The target is an SprT-like domain-containing protein.

Target sequence: MKIPNQKYPELYQWLTEFQEKTKFKRKIKLIYTNDKGVLGRTTALGNINLQKKFTERFMDSQPNVIKFILAHEFIHLIQEELFNLYRAILPKCYKPVVLFQELRANINGAALAGLSNEEFRETQILLWIYEGNMRKQLAYERGYPSRMQNIKFACKYNRYNDEAGYELLNDYYAGSSGPMKSIGPTKSF

Starting minibinder: MRRRRIRSVPRFLRSFPSKKNGKESPEQREVRRIASRLLRRFQSSGDPRFFRAVFSFLRDFLKFE

Predicted starting complex, target first:
């Protein structure tokens, strides 16, 4: 269901702000989803889905959290258009690509939303509290950056660049005992 | 980027400040500082669910060290 402008005009104001800043002109639909597995999602059709219950819970008291999620998904939309189309069929061996894309969306999304480092740290701690799994937010999990890693990179870098990518690569592989010795995993692309 | 094998990094968990000599790591201090500020912000009666959630998080975080 399309998100009504009258209830949360801020969502559409932020979307307009993001489109103006990035000069992205395609019309974007904001849609509620009831899928409890996601807080935000970019669709292959160029829509942004926001989780209805979460958005309504946080919008009045914690709007920066919603603004960040919208910006994060907007970056996916404008920087990953073709990859979003093929995401459902990619093998799990593409997890490194997903990791870089998520970190890019966090760094560029925080900057696009205009969040100060302190505001961004607050969004990540609030999300950590909402998710409730203390241990899983201390390390990379299923190819996604942790909340602590999001804070590290998005507070250090104003935009995703080669330096950020090299630091992520170094952090990720420094924790592995073997992959630098083989030219690559057996079935990775 | 050539083919890469990516896996969870247990070493990041091991490198998480686990020093139990009574000193907080800078990362732990930052999390505690921000959570404490959130706790004070939510202390008003306006949203007791957020207050309870932050309180529980802070208690669990301090125990997790």
């Amino acid at each position: 269901m399309k998100i009504p402008n009258q209830k949360y005009p801020e969502l559409y104001q932020w979307l307009t702000e993001f489109q103006e800043k990035t000069k992205f002109k395609r019309k974007i639909k904001l849609i509620y989803t009831n899928d409890k597995g996601v807080l935000g999602r970019t669709t292959a059709l160029g829509n942004i889905n926001l989780q209805k219950k979460f958005t309504e819970r946080f919008m009045d008291s914690q709007p920066n959290v919603i603004k960040f999620i919208l910006a994060h998904e907007f970056i996916h939309l404008i920087q990953e258009e073709l990859f979003n189309l093929y995401r459902a069929i990619l093998p799990k061996c593409y997890k490194p690509v997903v990791l870089f894309q998520e970190l890019r969306a966090n760094i560029n999304g925080a900057a696009l939303a205009g969040l100060s480092n302190e505001e961004f740290r607050e969004t990540q701690i609030l999300l950590w509290i909402y998710e409730g799994n203390m241990r899983k937010q201390l390390a990379y999990e299923r190819g996604y950056p942790s909340r602590m890693q999001n804070i590290k990179f998005a507070c250090k870098y104003n935009r995703y660049n080669d330096e950020a990518g090299y630091e992520l690569l170094n952090d990720y592989y420094a924790g592995s005992s073997g992959p630098m010795k083989s030219i690559g995993p057996t079935k990775s692309f | 980027m050539r083919r890469r094998r990516i896996r969870s990094v247990p070493r990041f968990l091991r490198s998480f400040p686990s020093k139990k000599n009574g000193k907080e790591s800078p990362e732990q201090r930052e999390v505690r500082r921000i959570a404490s500020r959130l706790l004070r912000r939510f202390q008003s009666s306006g949203d007791p669910r957020f207050f309870r959630a932050v309180f529980s998080f802070l208690r669990d975080f301090l125990k997790f060290e």

Every structure and outcome described here comes from computation, and none has been measured.

## Mutant 1

A53→E + F64→A comes out far ahead of the starting design in the prediction. Both replacements are in the binder's second helix. A53 only grazes target I129, whereas the longer, acidic glutamate forms a salt bridge with target R57. F64 rests against target M134, and alanine leaves just a light touch on M134 and L138.

The binder also settles differently, and its first helix gains contacts: E27 with target K152, E30 with target C155, and V31 with target I151. The salt bridge is an attractive explanation, but removing the bulky ring may also help the helices seat, and the two effects cannot be separated. This mutant becomes the incumbent, the design on which further replacements are made.

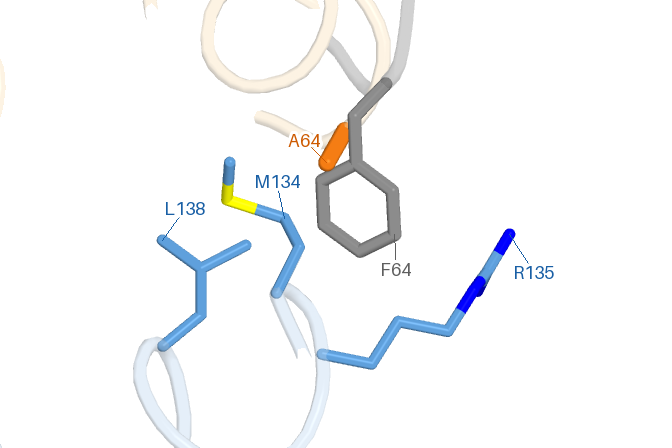
F64→A beside target M134, R135 and L138, with the old side chain in gray, the new one in orange and target residues in blue. Throughout, dashed lines are the polar contacts of just the one model drawn; the description keeps to bonds found in a majority of the models.

## Mutant 2

F57→N falls far behind the incumbent in the prediction. From the second helix, the binder's F57 lies against a hydrophobic patch formed by target I125, W128, I129 and M134. With asparagine there, the binder cannot be placed reliably. A small polar amide presumably covers that patch poorly and finds little to repay the hydrogen bonds it gives up with water. The phenylalanine stays.

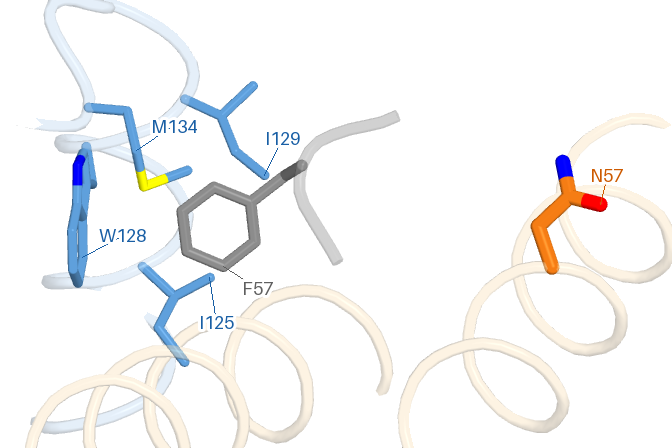
F57→N laid onto the incumbent's pose, with target I125, W128, I129 and M134.

## Mutant 3

With F50→L, the design comes out ahead in the prediction. This second-helix position changes partners, from target F58 to target Q62, while binder V31 loses its contact with target I151. Leucine keeps the site hydrophobic and may fit more easily than a rigid ring, though the contacts alone do not account for the gain. L50 is carried forward in the new incumbent.

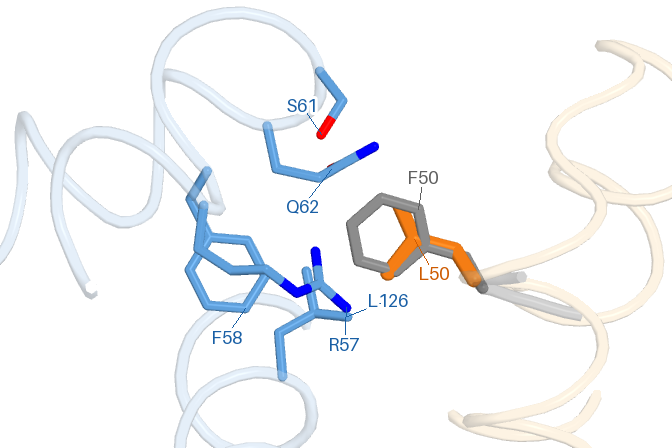
F50→L among target R57, F58, S61, Q62 and L126.

## Mutant 4

The prediction puts F55→M + E65→I ahead of the incumbent. Position 55, in the second helix, has no lasting contact with the target as either residue. At the binder's C-terminus, an unengaged glutamate gives way to an isoleucine that leans on target L138, and as the binder adjusts, its F61 reaches L138 too. Extending the hydrophobic interface is a plausible reason for the gain, although an indirect contribution from M55 cannot be excluded. Both replacements join the incumbent.

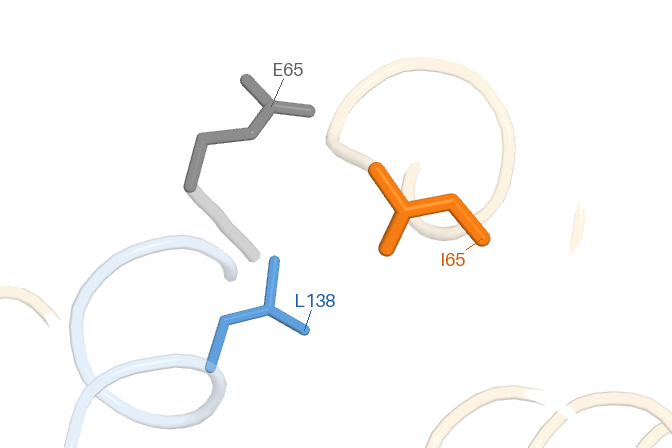
E65→I beside target L138, with the old binder laid onto the new pose.

## Mutant 5

Q28→E + A35→G lands far behind in the prediction and is dropped. Both sites are in the first helix, where Q28 brushes target M148 and A35 has no persistent partner on the target. The mutant yields no trustworthy arrangement of the complex. Glutamate adds negative charge near the binder's own E27 and E30, and glycine tends to loosen helices, so this pair alone leaves either replacement suspect.

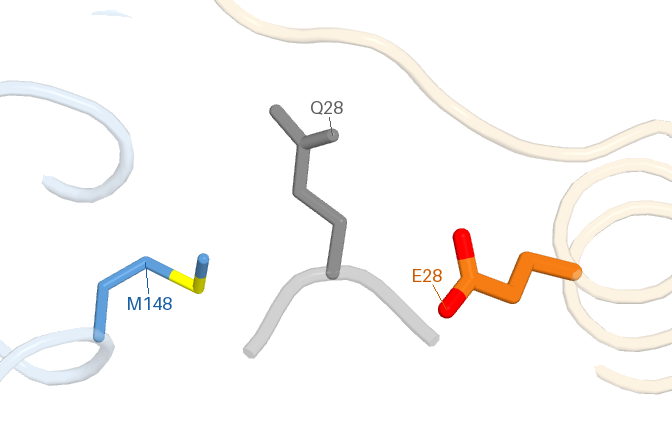
Q28→E laid onto the incumbent's pose, next to target M148.

## Mutant 6

K20→L + A35→G comes out about level with the incumbent, which is retained. Loop position 20 stays unengaged as lysine or leucine, while G35 just reaches target I125 as the binder moves. Since glycine is tolerated here, the previous setback more likely reflects Q28→E, alone or in combination with it.

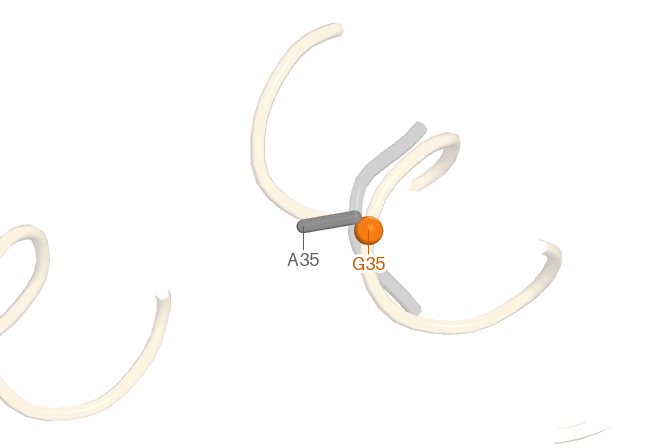
A35→G, with no target residue close enough to be drawn.

## Mutant 7

For R3→A + L38→I, the predicted result is far behind the incumbent. In the binder's N-terminal loop, R3 lies against target R41, a contact that alanine loses. In the first helix, I38 keeps the same target partners as L38: E122, I125 and L126. The binder nevertheless moves, and its L50 parts from target Q62.

Isoleucine branches close to the backbone and could wedge the helix differently against those same neighbours. The lost loop contact could equally be responsible, and neither replacement is kept.

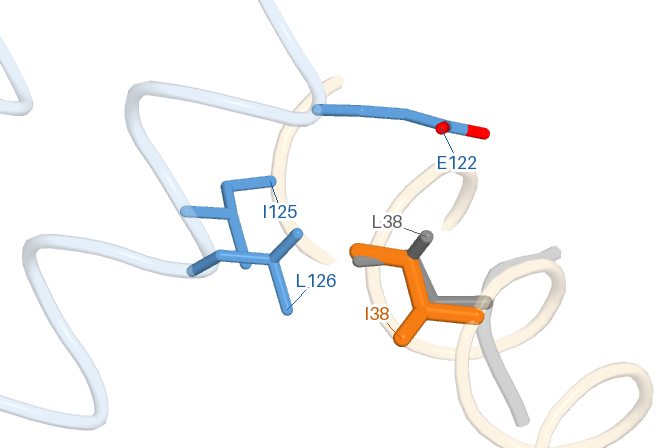
L38→I against target E122, I125 and L126.

## Mutant 8

R2→V + R11→K leaves the prediction essentially unchanged and is not adopted. Binder R2 lies along target T42, H76 and E80 and hydrogen-bonds to the H76 backbone, all of which valine gives up. Position 11, in the same loop, is unengaged before and after. In the adjusted complex, binder I34 gains target E118 while binder V31 loses target I125. The R2 contacts look substantial but appear dispensable.

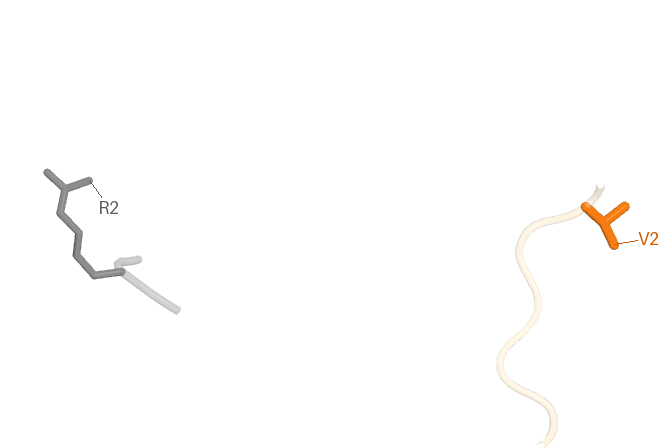
R2→V, with the old binder laid onto the new pose and no target residue near enough to show.

## Mutant 9

F42→N + R49→Q finishes roughly even with the incumbent. In the first helix, F42 sits against target Q62 and L126, and asparagine holds neither. In the second, glutamine preserves the contact of R49 with target R57 without bringing positive charges together.

As the binder resettles, its D47 forms a salt bridge with target R57 and a hydrogen bond with target S61. Binder L50 picks up target L126, and binder L38 loses target I125. Better electrostatics may be offsetting lost packing, and the incumbent stands.

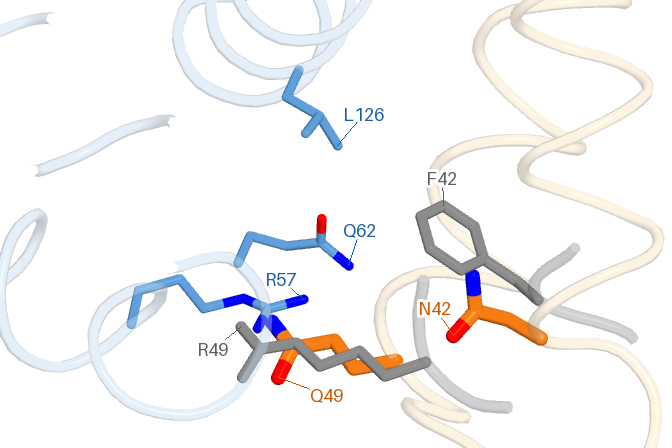
F42→N + R49→Q with target R57, Q62 and L126.

## Mutant 10

L50→I + F57→Y comes out far behind in the prediction and is discarded. In the incumbent, L50 meets target Q62 and F57 covers target I125, W128, I129 and M134; the mutant has no dependable placement. Tyrosine keeps the ring but adds a hydroxyl, so a patch that disfavors polar groups would explain both this result and the one with asparagine. The altered branching at position 50 could also contribute.

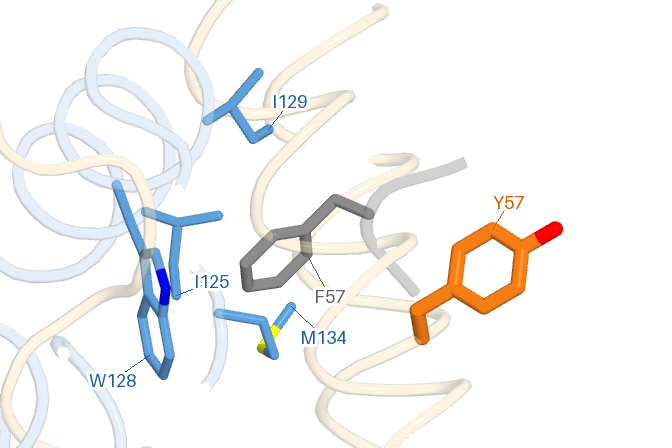
F57→Y laid onto the incumbent's pose, with target I125, W128, I129 and M134.

## Mutant 11

The prediction for I6→V + L13→R is about the same as for the incumbent. Both sit in the N-terminal loop. With the binder repositioned, V6 grazes target K95 where I6 had no regular partner, and R13 loses the faint contact of L13 with target R142. Such marginal contacts seem to count for little, and neither replacement is kept.

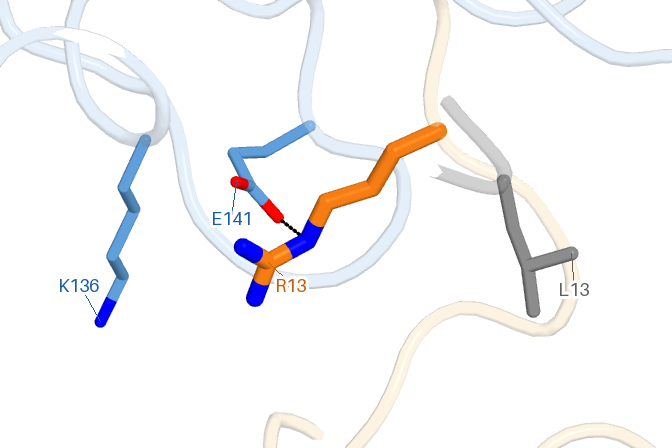
L13→R near target K136 and E141, with the old binder laid onto the new pose.

## Mutant 12

R5→E + I34→L comes out neither ahead nor behind, so the incumbent remains. Reversing the charge at loop position 5 removes a glancing contact with target Y144. The binder moves, and first-helix position 34 keeps target R121 and I125 while exchanging E122 for E118. Either aliphatic side chain seems able to cover I125 and the nonpolar stems of its charged neighbours.

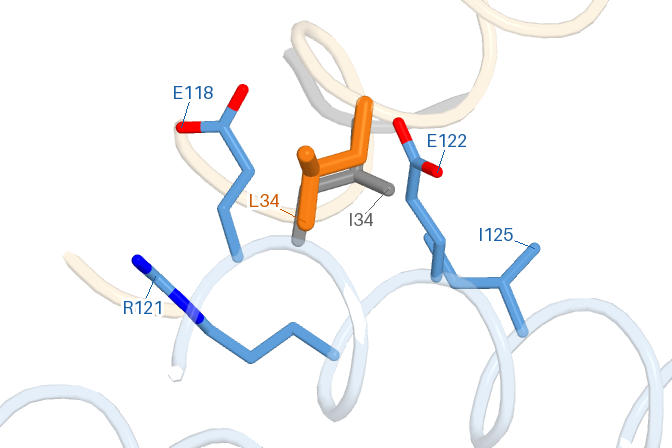
I34→L among target E118, R121, E122 and I125.

## Mutant 13

S15→Y + R49→L comes out behind in the prediction and is set aside. Loop residue S15 lightly touches target A139 and Y140, whereas tyrosine finds no stable partner. Leucine at 49 removes the charge repulsion with target R57 but also most of the contact, which glutamine had preserved. Binder L50 gains target F58, and binder V31 loses target I125. Position 49 may prefer a polar side chain beside that arginine, though the tyrosine could share the blame.

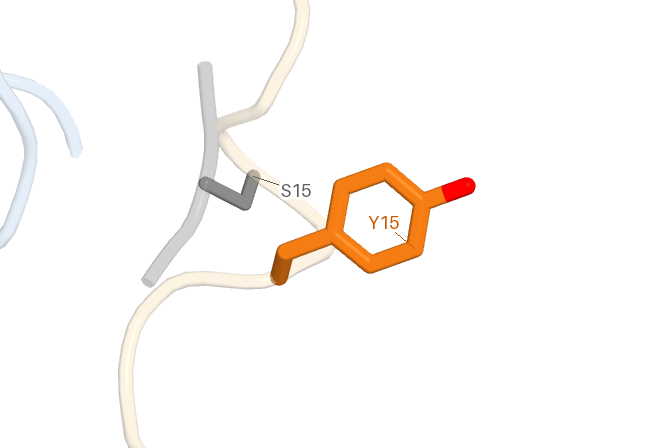
S15→Y, with the old binder laid onto the new pose and no target residue within drawing range.

## Mutant 14

S25→T makes no appreciable difference to the prediction. The site is in the loop leading into the first helix, and neither side chain holds on to the target. The added methyl group apparently has little to gain or disturb, and serine stays.

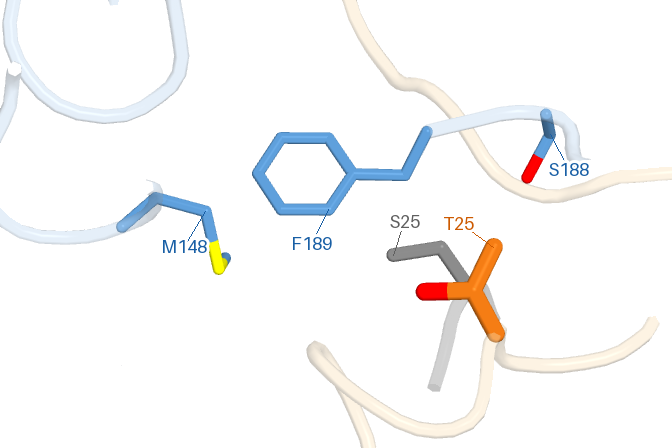
S25→T with target M148, S188 and F189.

## Mutant 15

On its own, I6→V runs about level with the incumbent and is not kept. The binder's placement changes, but neither residue engages the target consistently from this loop position. The touch on target K95 seen in mutant 11 does not recur, which suggests it is incidental.

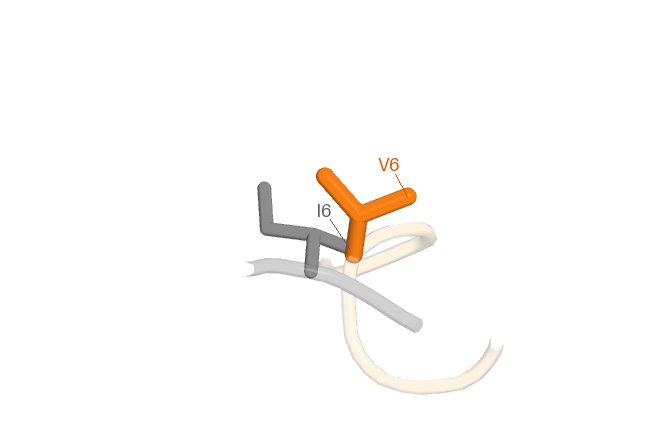
I6→V, with the old binder laid onto the new pose and no target residue close enough to appear.

## Mutant 16

F16→W + R37→P ends up far behind in the prediction. In the incumbent, loop residue F16 rests on target A139 and Y140, while R37 in the first helix lies along target E118 and forms a salt bridge with it. No credible placement emerges for the mutant.

Proline is the likelier culprit, since it removes the positive charge and cannot donate the backbone hydrogen bond a helix needs. The larger tryptophan is not tested separately, however. Both are rejected.

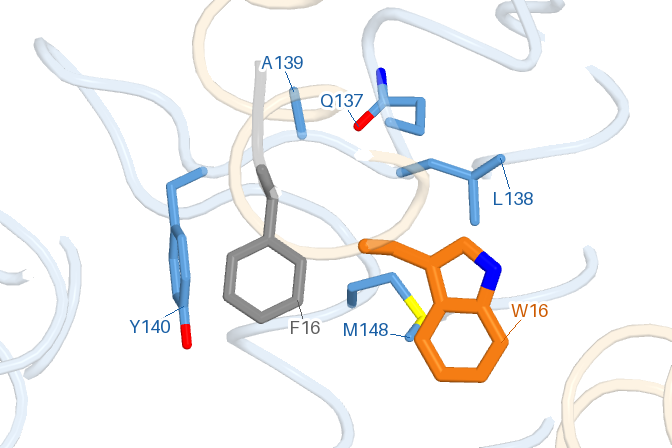
F16→W laid onto the incumbent's pose, with target Q137, L138, A139, Y140 and M148.

## Mutant 17

With M1→S, the prediction stays about where it was. The binder sits somewhat differently, but its first residue has no sustained target contact as methionine or serine, as one would expect of a loose chain end. The incumbent is unchanged.

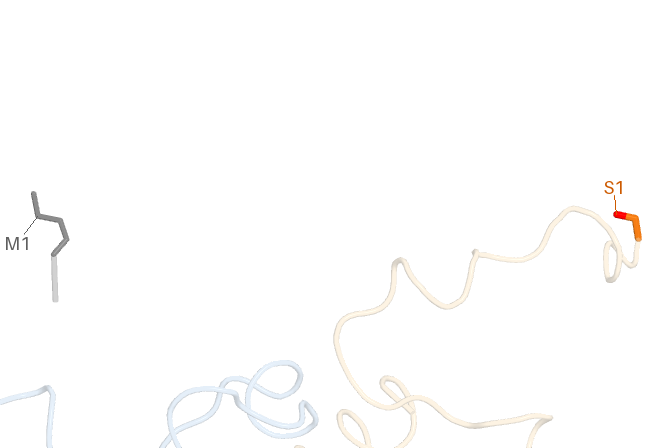
M1→S, with the old binder laid onto the new pose and no target residue near enough to draw.

## Mutant 18

R4→D + S15→L comes out on a par with the incumbent and is not carried forward. Loop position 4 is unengaged with either charge, and in the repositioned binder L15 loses the light contacts of serine with target A139 and Y140. Losing those contacts is therefore unlikely to explain mutant 13 by itself.

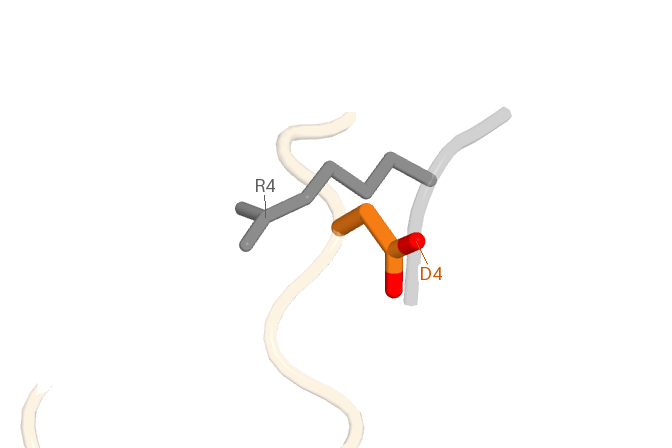
R4→D, with the old binder laid onto the new pose and no target residue close enough to show.

## The final design

The best design overall is mutant 4, which carries F50→L + A53→E + F55→M + F64→A + E65→I and comes out far ahead of the start, with a confidently predicted interface.

Final sequence: MRRRRIRSVPRFLRSFPSKKNGKESPEQREVRRIASRLLRRFQSSGDPRLFREVMSFLRDFLKAI

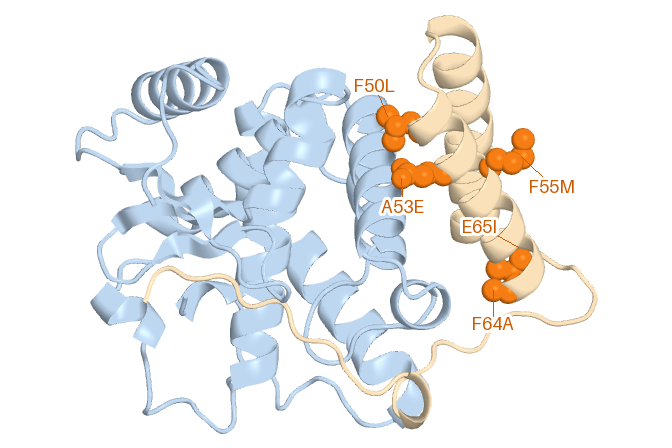
The whole final complex, with the target in pale blue, the binder in pale orange and side chains that differ from the start as orange spheres.

## What this target wants from a binder

The predictions favor a hydrophobic helical face over target I125, L126, W128, I129 and M134. The binder supplies V31, I34 and L38 from its first helix and V54, F57 and F61 from its second, with the clearest evidence for phenylalanine at 57. Leucine is preferred to phenylalanine at 50 and appears acceptable at 34. Alanine at 64 and isoleucine at 65, near target L138, each belong to a favored pair of replacements.

Around that face, the favored designs match charges. Binder R33 and R37 pair with target E118, binder R41 with target E122, binder E30 with target R121, and binder E53 with target R57. Much of the binder's N-terminal loop tolerates change without predicted benefit.

The predictions argue against asparagine at binder position 57, and probably against tyrosine there or proline at 37. Those last two were tested only in pairs, and the same doubt applies to Q28→E, R3→A, L38→I, L50→I, S15→Y, R49→L and F16→W, which call for caution. Overall, they favor intact helices, a nonpolar centre and complementary charges at the rim.